# Editing a minibinder against a Bacillales JAB domain protein

The target was a JAB domain-containing protein from Bacillales, possibly a single domain of it. Its sequence: MVQEVEARYVIRCPEDAAKTAARFIGDDDREVFFVMCLNTKNEVVAVHRCHVGALNMSVVHPREVFKVAILNNAASIIVAHQYPSGNVTPSREDVEITQRLAETGKIIGIEVLDHVIINYKAEYTSLRERGVFLE

The 94-residue starting binder: GSSESYYGARFPPYQARARASGKKPKTAREVRAVFFDRIEAYLDALEKSGEAGNLDALRALLAWLESDPDISDAERRRYERVQRRVERLERRRR

Here is the predicted structure of the unmutated complex.
């Protein structure tokens, strides 16, 4: 489900990303994978949530992420992941999908700025801060 | 780690495109066209630079495009041309 965003949410840093993603996840206690589409000013213009009850990150496909980004004319994207446990520690699978998305973004020309693992308290881990994005 | 926002340094604050343009949502065919355009531009750059690129990621994208049951004959021919370009680049790696 893609949600157009009326309010201006500017994302300058991982903390902004986590707070913004937490607002769009709200009280949902399921495992959710979440794409925020950004314009050239880093303003969120669209949000896409994948419902993933028992998400296996190996089933998150870059094609679906970038289809959403293209449909919403994104200049860049940030992806977010919530676990029901509230644990923000990245799994090996989280690292792997992040690297795949980053490489796909280089091909498509829509940069993946970060992957943040969050919980309802807006606690987070930024995979960019963890050095997962290869430059 | 740096305390600076990495996000702010990557894109200048210039709006290249505004949603106020009033454009209709893209169709599936238009989305596929964007994928083809971007893949071709990426291949153009690799062929010019001589760099190996990420051919595994590229092949994954091509597989998605091929799997679409609504792909037209023209799109299939475009896919085949792109696939041959990828195969040539793969042979260079050997």
């Amino acid at each position: 489900m893609v949600q157009e965003v009326e309010a201006r949410y500017v994302i300058r840093c991982p903390e902004d990303a986590a707070k913004t993603a937490a607002r769009f996840i709200g009280d949902d206690d399921r495992e959710v994978f979440f794409v925020m589409c950004l314009n050239t000013k880093n303003e969120v213009v669209a949000v896409h949530r994948c419902h993933v009850g028992a998400l296996n990150m190996s089933v998150v496909h870059p094609r679906e992420v970038f289809k959403v980004a293209i449909l919403n004319n994104a200049a860049s994207i940030i992806v977010a992941h919530q676990y029901p446990s509230g644990n923000v520690t990245p799994s090996r699978e989280d690292v792997e999908i992040t690297q795949r998305l980053a490489e796909t973004g280089k091909i498509i020309g829509i940069e993946v700025l970060d992957h943040v693992i969050i919980n309802y308290k807006a606690e987070y881990t930024s995979l960019r801060e963890r050095g997962v994005f290869l430059e | 780690g740096s305390s600076e926002s990495y996000y702010g340094a990557r894109f200048p604050p210039y709006q290249a495109r505004a949603r106020a343009s009033g454009k209709k949502p893209k169709t599936a065919r238009e989305v596929r066209a964007v994928f083809f355009d971007r893949i071709e531009a990426y291949l153009d750059a690799l062929e010019k630079s001589g760099e190996a690129g990420n051919l595994d990621a590229l092949r994954a994208l091509l597989a998605w495009l091929e799997s679409d049951p609504d792909i037209s004959d023209a799109e299939r021919r475009r896919y085949e041309r792109v696939q041959r370009r990828v195969e040539r680049l793969e042979r260079r790696r050997r």

The site included a hydrophobic helical surface around target Phe66, Ile70, Ile107 and Ile108, met by the binder's third and fourth helices. The binder's first helix lay near target Arg12, Asp114 and Arg128.

All structures and binding effects described here were computed rather than measured. Each trial edited the template, the best binder so far, and was compared with it. Residues not marked as the target's are the binder's.

## Trial 1

Tyrosine in place of Gln15, leucine in place of Phe35, valine in place of Ile39 and glutamine in place of Trp64 were predicted to weaken binding. In the third helix, Phe35 had packed against target Phe66, Lys67, Ile70 and Ile108; the smaller leucine only grazed Ile108. The binder shifted, and Phe11 left target Glu111. Poorer hydrophobic packing may have contributed.

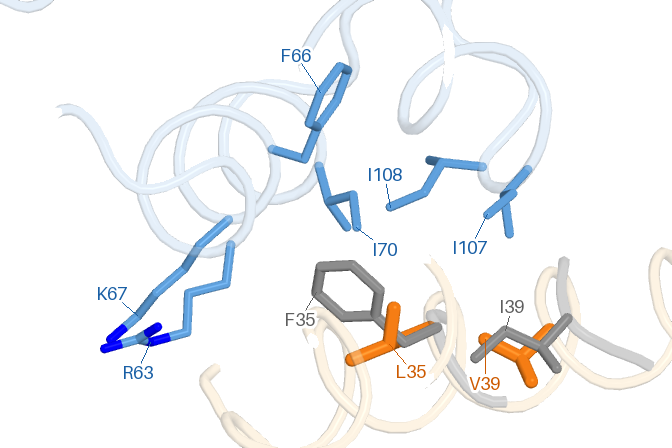
Leu35 and Val39 near target Phe66, Ile70 and Ile108, with old side chains gray, new ones orange and target residues blue. Dashes in these pictures mark polar contacts in a single prediction; the discussion ignores those that don't recur across predictions.

## Trial 2

Aspartate in place of both Tyr6 and Tyr42, tyrosine in place of Arg17 and methionine in place of Lys26 were predicted to weaken binding greatly. No reliable binding position emerged. Tyr42 had rested on target Ile107, a poor neighbor for a charge, and Lys26 had hydrogen-bonded to target Asn73, which methionine's side chain could hardly replicate.

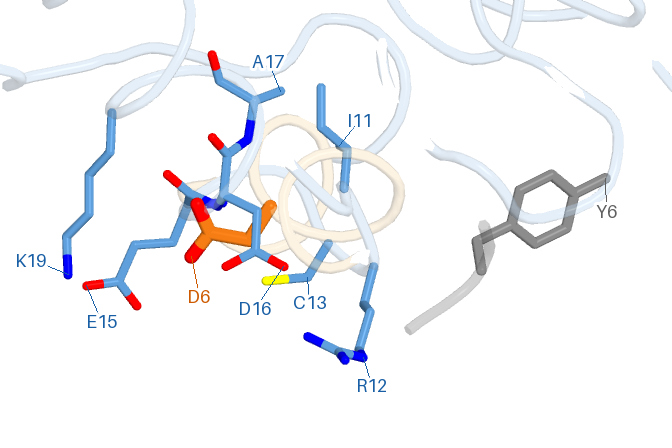
Asp6, overlaid on the earlier pose, near target Ile11, Arg12 and Cys13.

## Trial 3

Alanine in place of Tyr6 left predicted binding essentially unchanged. This first-helix residue lost its packing on target Arg128 and the binder moved, so the ring appeared dispensable in this template.

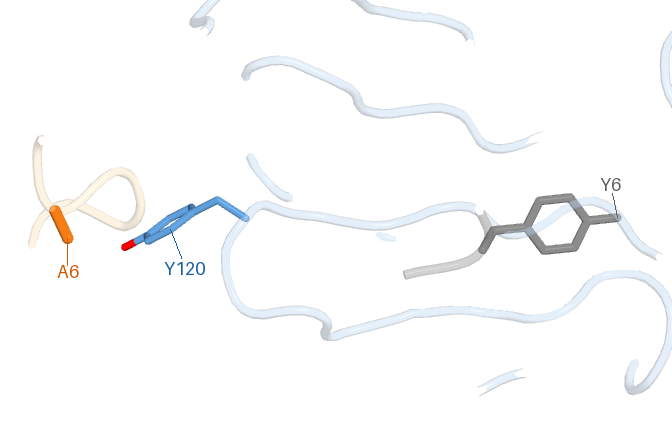
Alanine in place of Tyr6 near target Tyr120, with the old binder overlaid on the new pose.

## Trial 4

Tyrosine in place of both Ser5 and Phe35, leucine in place of Phe11 and phenylalanine in place of Ala57 were predicted to weaken binding sharply. The binder's placement became uncertain. A hydroxyl at position 35 might have suited its largely nonpolar surroundings poorly, or a ring at 57 might have crowded target Glu103, Thr104 and Ile107.

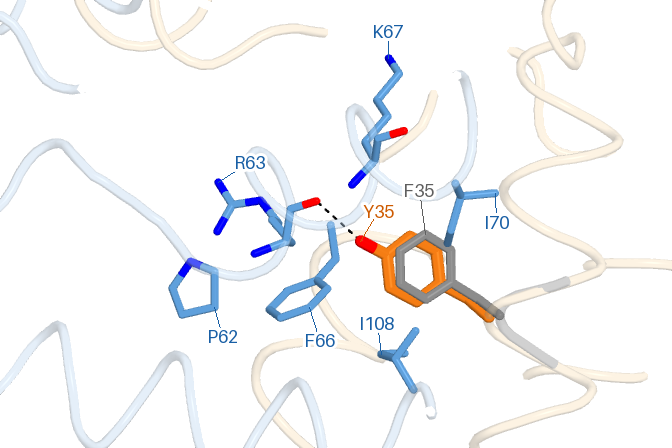
Tyr35 with target Phe66, Lys67, Ile70 and Ile108.

## Trial 5

Methionine in place of Ser5, serine in place of Ala16, leucine in place of Val31 and tryptophan in place of Val34 were predicted to weaken binding substantially. Both valines had packed on target Ile70. Crowding by tryptophan was plausible, but no trustworthy complex was available to show it.

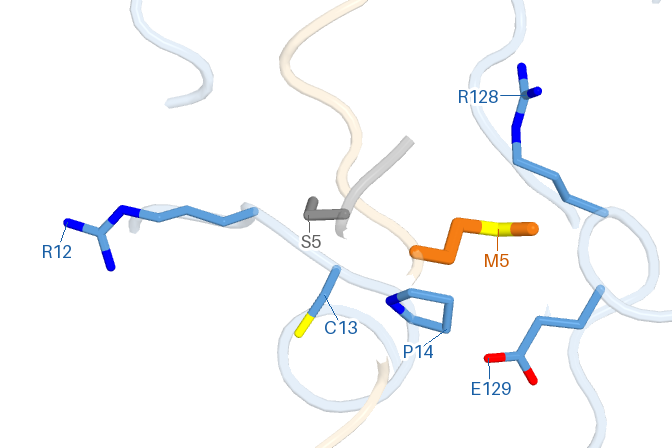
Met5 near target Arg12, Cys13 and Pro14.

## Trial 6

With tyrosine in place of Arg10, methionine in place of Val34, histidine in place of Tyr42 and leucine in place of Ala57, predicted binding weakened. Leu57 packed more fully against target Glu103, Thr104 and Ile107. However, Arg10's salt bridges to target Glu111 and Glu135 vanished, and the shifted binder lost packing from Phe11 and Lys26. These losses perhaps outweighed the gain.

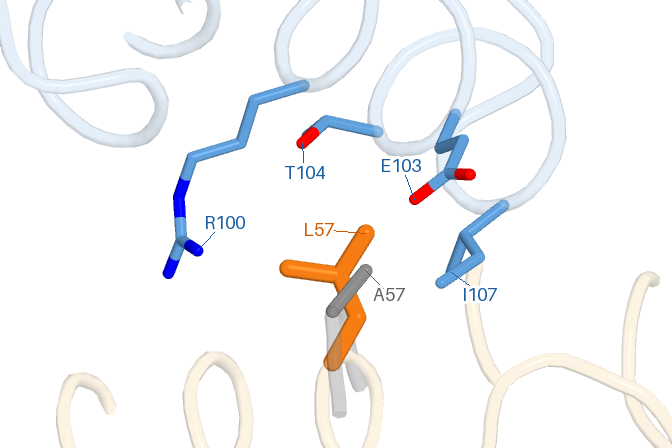
Leu57 beside target Glu103, Thr104 and Ile107.

## Trial 7

Leucine in place of Phe35, histidine in place of Arg38, isoleucine in place of Leu61 and glutamine in place of Trp64 were predicted to weaken binding severely. No dependable pose remained. Arg38 had hydrogen-bonded to the backbone of target Ile108, which the shorter histidine might not reach, and the neighboring packing residues changed shape too.

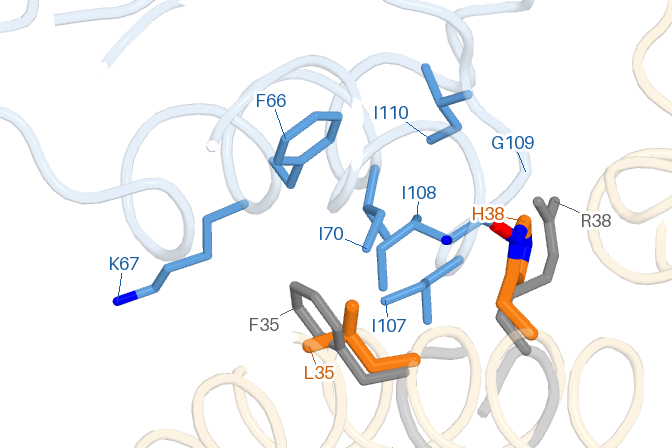
Leu35 and His38 near target Phe66, Ile70 and Ile108.

## Trial 8

Arginine in place of Tyr14 was predicted to strengthen binding. Neither side chain at this loop position touched the target steadily, and Lys26 lost its packing on target Ile70, so the contacts did not explain the gain. This design became the template.

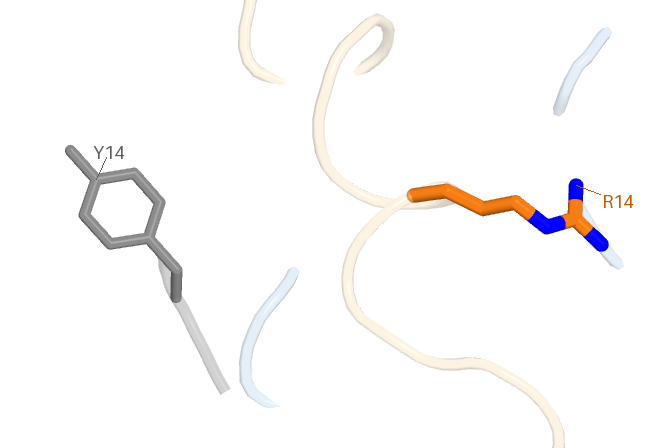
Arginine in place of Tyr14, with the old binder overlaid on the new pose and no target residue close enough to draw.

## Trial 9

Lysine in place of Arg19, arginine in place of both Lys24 and Pro25, and tryptophan in place of Val31 were predicted to weaken binding. Lys24's salt bridge to target Glu4 disappeared, as did Pro25's packing on target Ile70. Trp31 lay against target Lys67 instead of Ile70 and Leu71, suggesting that it was too bulky for valine's niche.

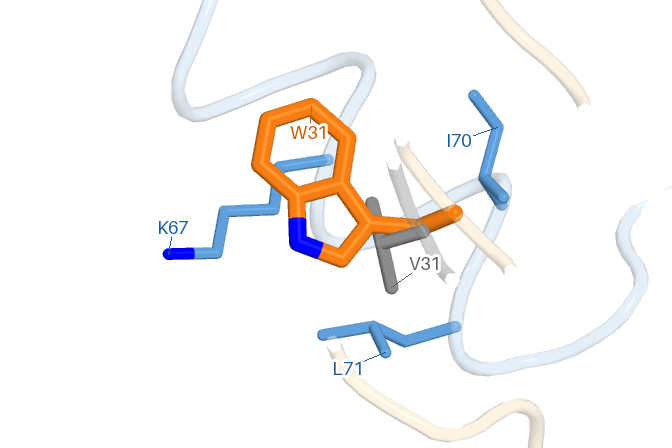
Trp31 with target Lys67, Ile70 and Leu71.

## Trial 10

Predicted binding weakened drastically with proline in place of Ala16, serine in place of Ala20, histidine in place of Phe35 and asparagine in place of Leu58. The binder found no convincing position. Proline could have disrupted the second helix, while polar groups replaced nonpolar ones facing target Ile107 and Ile108.

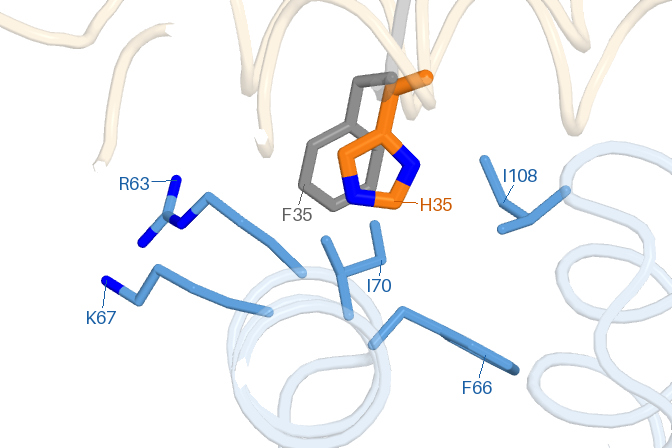
His35, overlaid on the earlier pose, near target Phe66, Ile70 and Ile108.

## Trial 11

Leucine in place of Arg10, tyrosine in place of Arg14, valine in place of Leu46 and histidine in place of Asn54 barely altered predicted binding. His54 traded a hydrogen bond to target Glu103 for broader packing that included target Lys106 and Ile107. In the shifted pose, Leu10 reached target Val47 and His48, while Ser5 and Tyr6 lost contacts. Gains and losses may have cancelled.

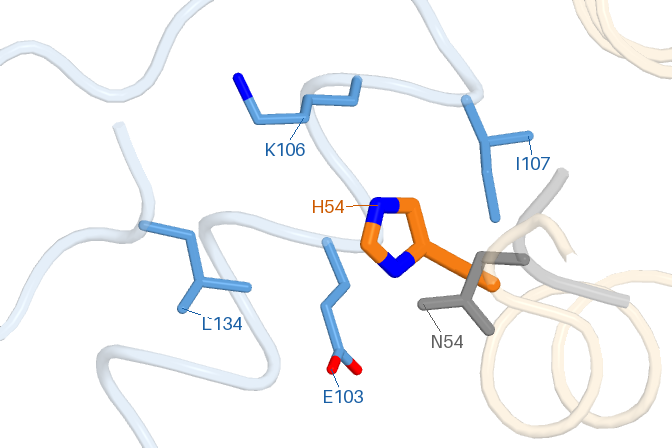
His54 beside target Glu103, Lys106 and Ile107.

## Trial 12

Leucine in place of both Tyr6 and Ala20, methionine in place of Tyr7 and threonine in place of Val31 were predicted to weaken binding greatly. In this template, both tyrosines made backbone hydrogen bonds with target Arg12. Tyr7 also packed against target Ile11, Pro14, Ile78 and Leu113 and hydrogen-bonded to Asp114. Neither replacement held steady contact. The binder shifted and Leu20 met target Val44 and Val45, apparently poor compensation.

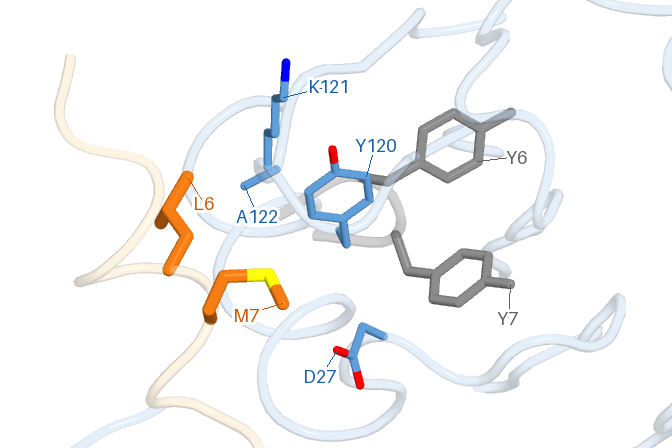
Leu6 and Met7 with target Asp27, Tyr120 and Lys121, the old binder overlaid on the new pose.

## Trial 13

Arginine in place of Lys23 made little difference to predicted binding. The loop lysine had only brushed target Asn73; arginine kept the charge and made no lasting contact.

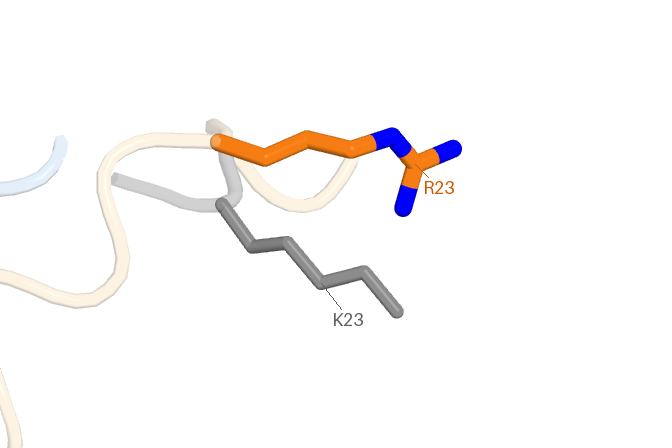
Arginine in place of Lys23, with no target residue close enough to draw.

## Trial 14

Leucine in place of Pro25 was predicted to weaken binding. Proline had packed on target Ile70, whereas leucine made no steady contact, and Ser5 also left target Arg12. Proline's rigid ring may have held the loop against the target, something hydrophobicity alone could not do.

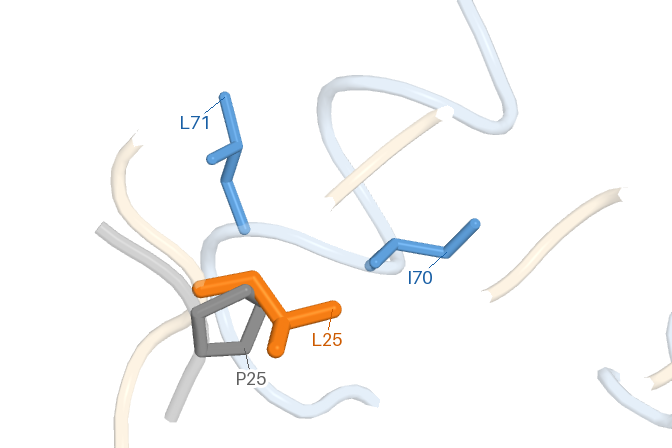
Leu25 with target Ile70 and Leu71.

## Trial 15

Methionine in place of both Tyr6 and Leu61, tyrosine in place of Lys23 and leucine in place of Lys24 were predicted to weaken binding sharply. Met61 kept its packing on target Ile107 and Ile108, but the binder shifted. Position 6 lost its backbone hydrogen bond to target Arg12, and position 24 its salt bridge to target Glu4. New packing elsewhere apparently could not replace these polar links.

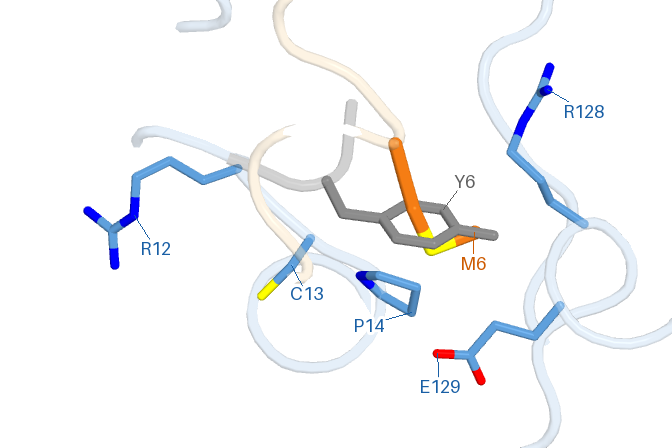
Met6 near target Arg12, Pro14 and Arg128.

## Trial 16

Lysine in place of Gln15 left predicted binding about level. Neither residue at this second-helix position engaged the target, probably explaining why the added charge mattered little.

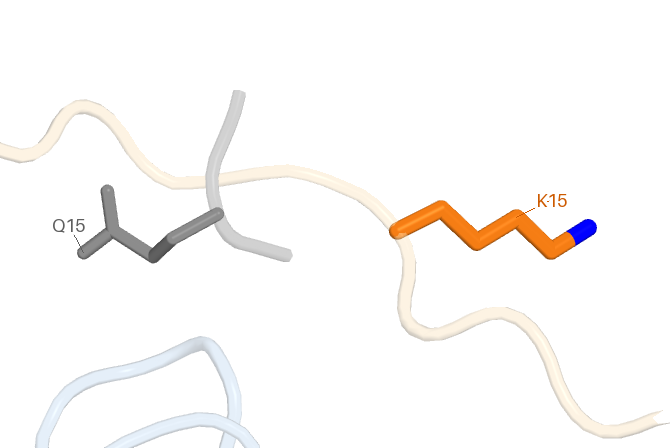
Lysine in place of Gln15, with the old binder overlaid on the new pose and no target residue close enough to draw.

## Trial 17

With leucine in place of Val31, predicted binding hardly changed. Leucine retained target Ile70 and Leu71 and also reached Lys67. The niche seemingly tolerated a slightly larger aliphatic group without rewarding it.

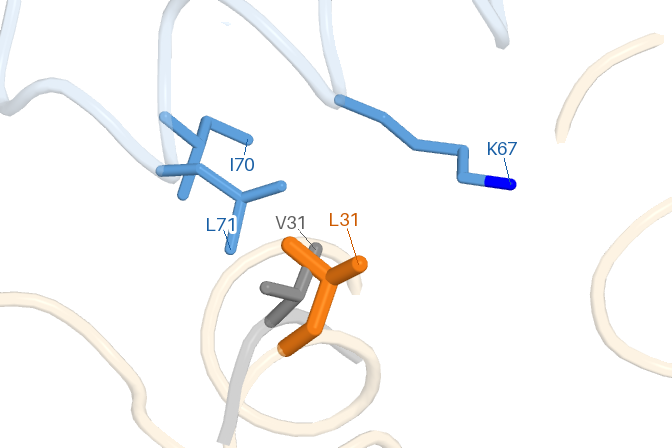
Leu31 beside target Lys67, Ile70 and Leu71.

## Trial 18

Arginine in place of Lys23, glycine in place of Glu30, leucine in place of Phe35 and aspartate in place of Gly53 were predicted to strengthen binding. Of these, only Leu35 touched the target steadily, packing on Ile70 and Ile108. Trp64 now reached target Phe66, Ala57 packed on target Glu103, and Asn54 exchanged its hydrogen bond to that glutamate for packing on target Ile107.

Leucine may have made room for Trp64, which had been glutamine in trials 1 and 7, but no single edit could be credited. All four were kept.

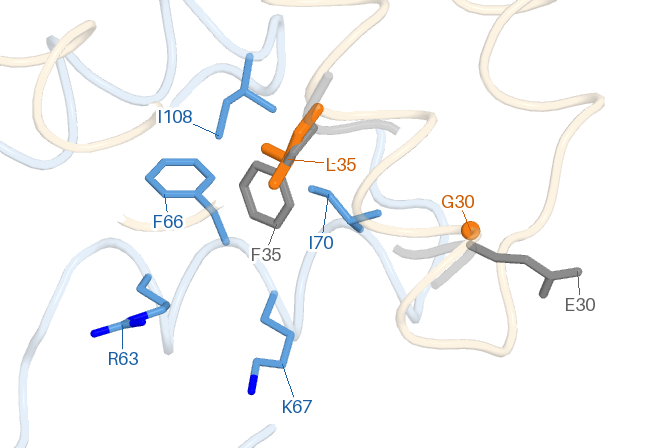
Leu35 and Gly30, shown with target Phe66, Ile70 and Ile108.

## What the predictions favored

The best design combined the edits of trials 8 and 18. It had a confidently modelled interface and was predicted to bind far more strongly than the start.

Its sequence: GSSESYYGARFPPRQARARASGRKPKTARGVRAVLFDRIEAYLDALEKSGEADNLDALRALLAWLESDPDISDAERRRYERVQRRVERLERRRR

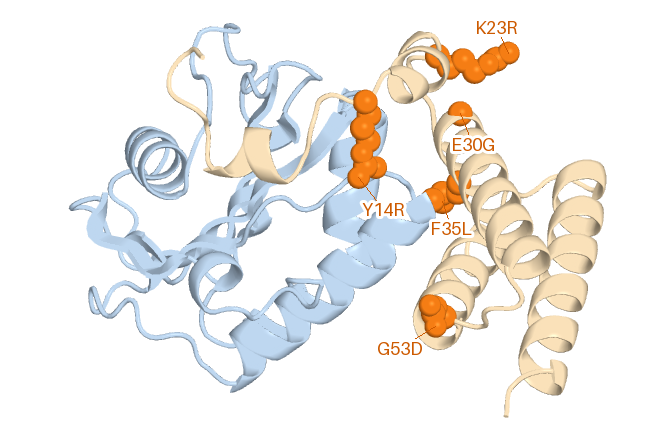
The final complex, with the target pale blue, the binder pale orange and side chains differing from the start as orange spheres.

The predictions favored two contact regions. In one, Tyr6 and Tyr7 paired their backbones with target Arg12, while Tyr7 supplied both a ring for packing and a hydrogen bond to target Asp114. Phe11 packed alongside.

In the other, nonpolar side chains covered target Ile70, Ile107 and Ile108: proline at 25, valine or leucine at 31, valine at 34, and leucines at 58 and 61. Phenylalanine or leucine served at 35, with leucine favored only in a design retaining Trp64. Tyr42 added packing, and Arg38 hydrogen-bonded to the target backbone.

The predictions argued against replacing Pro25. More tentatively, since these edits came in groups, they disfavored losing Tyr7 or Arg38, putting tryptophan at 31 or 34, and introducing polar groups at 35 or 58 or a negative charge at 42. Extra contacts alone did not ensure stronger predicted binding.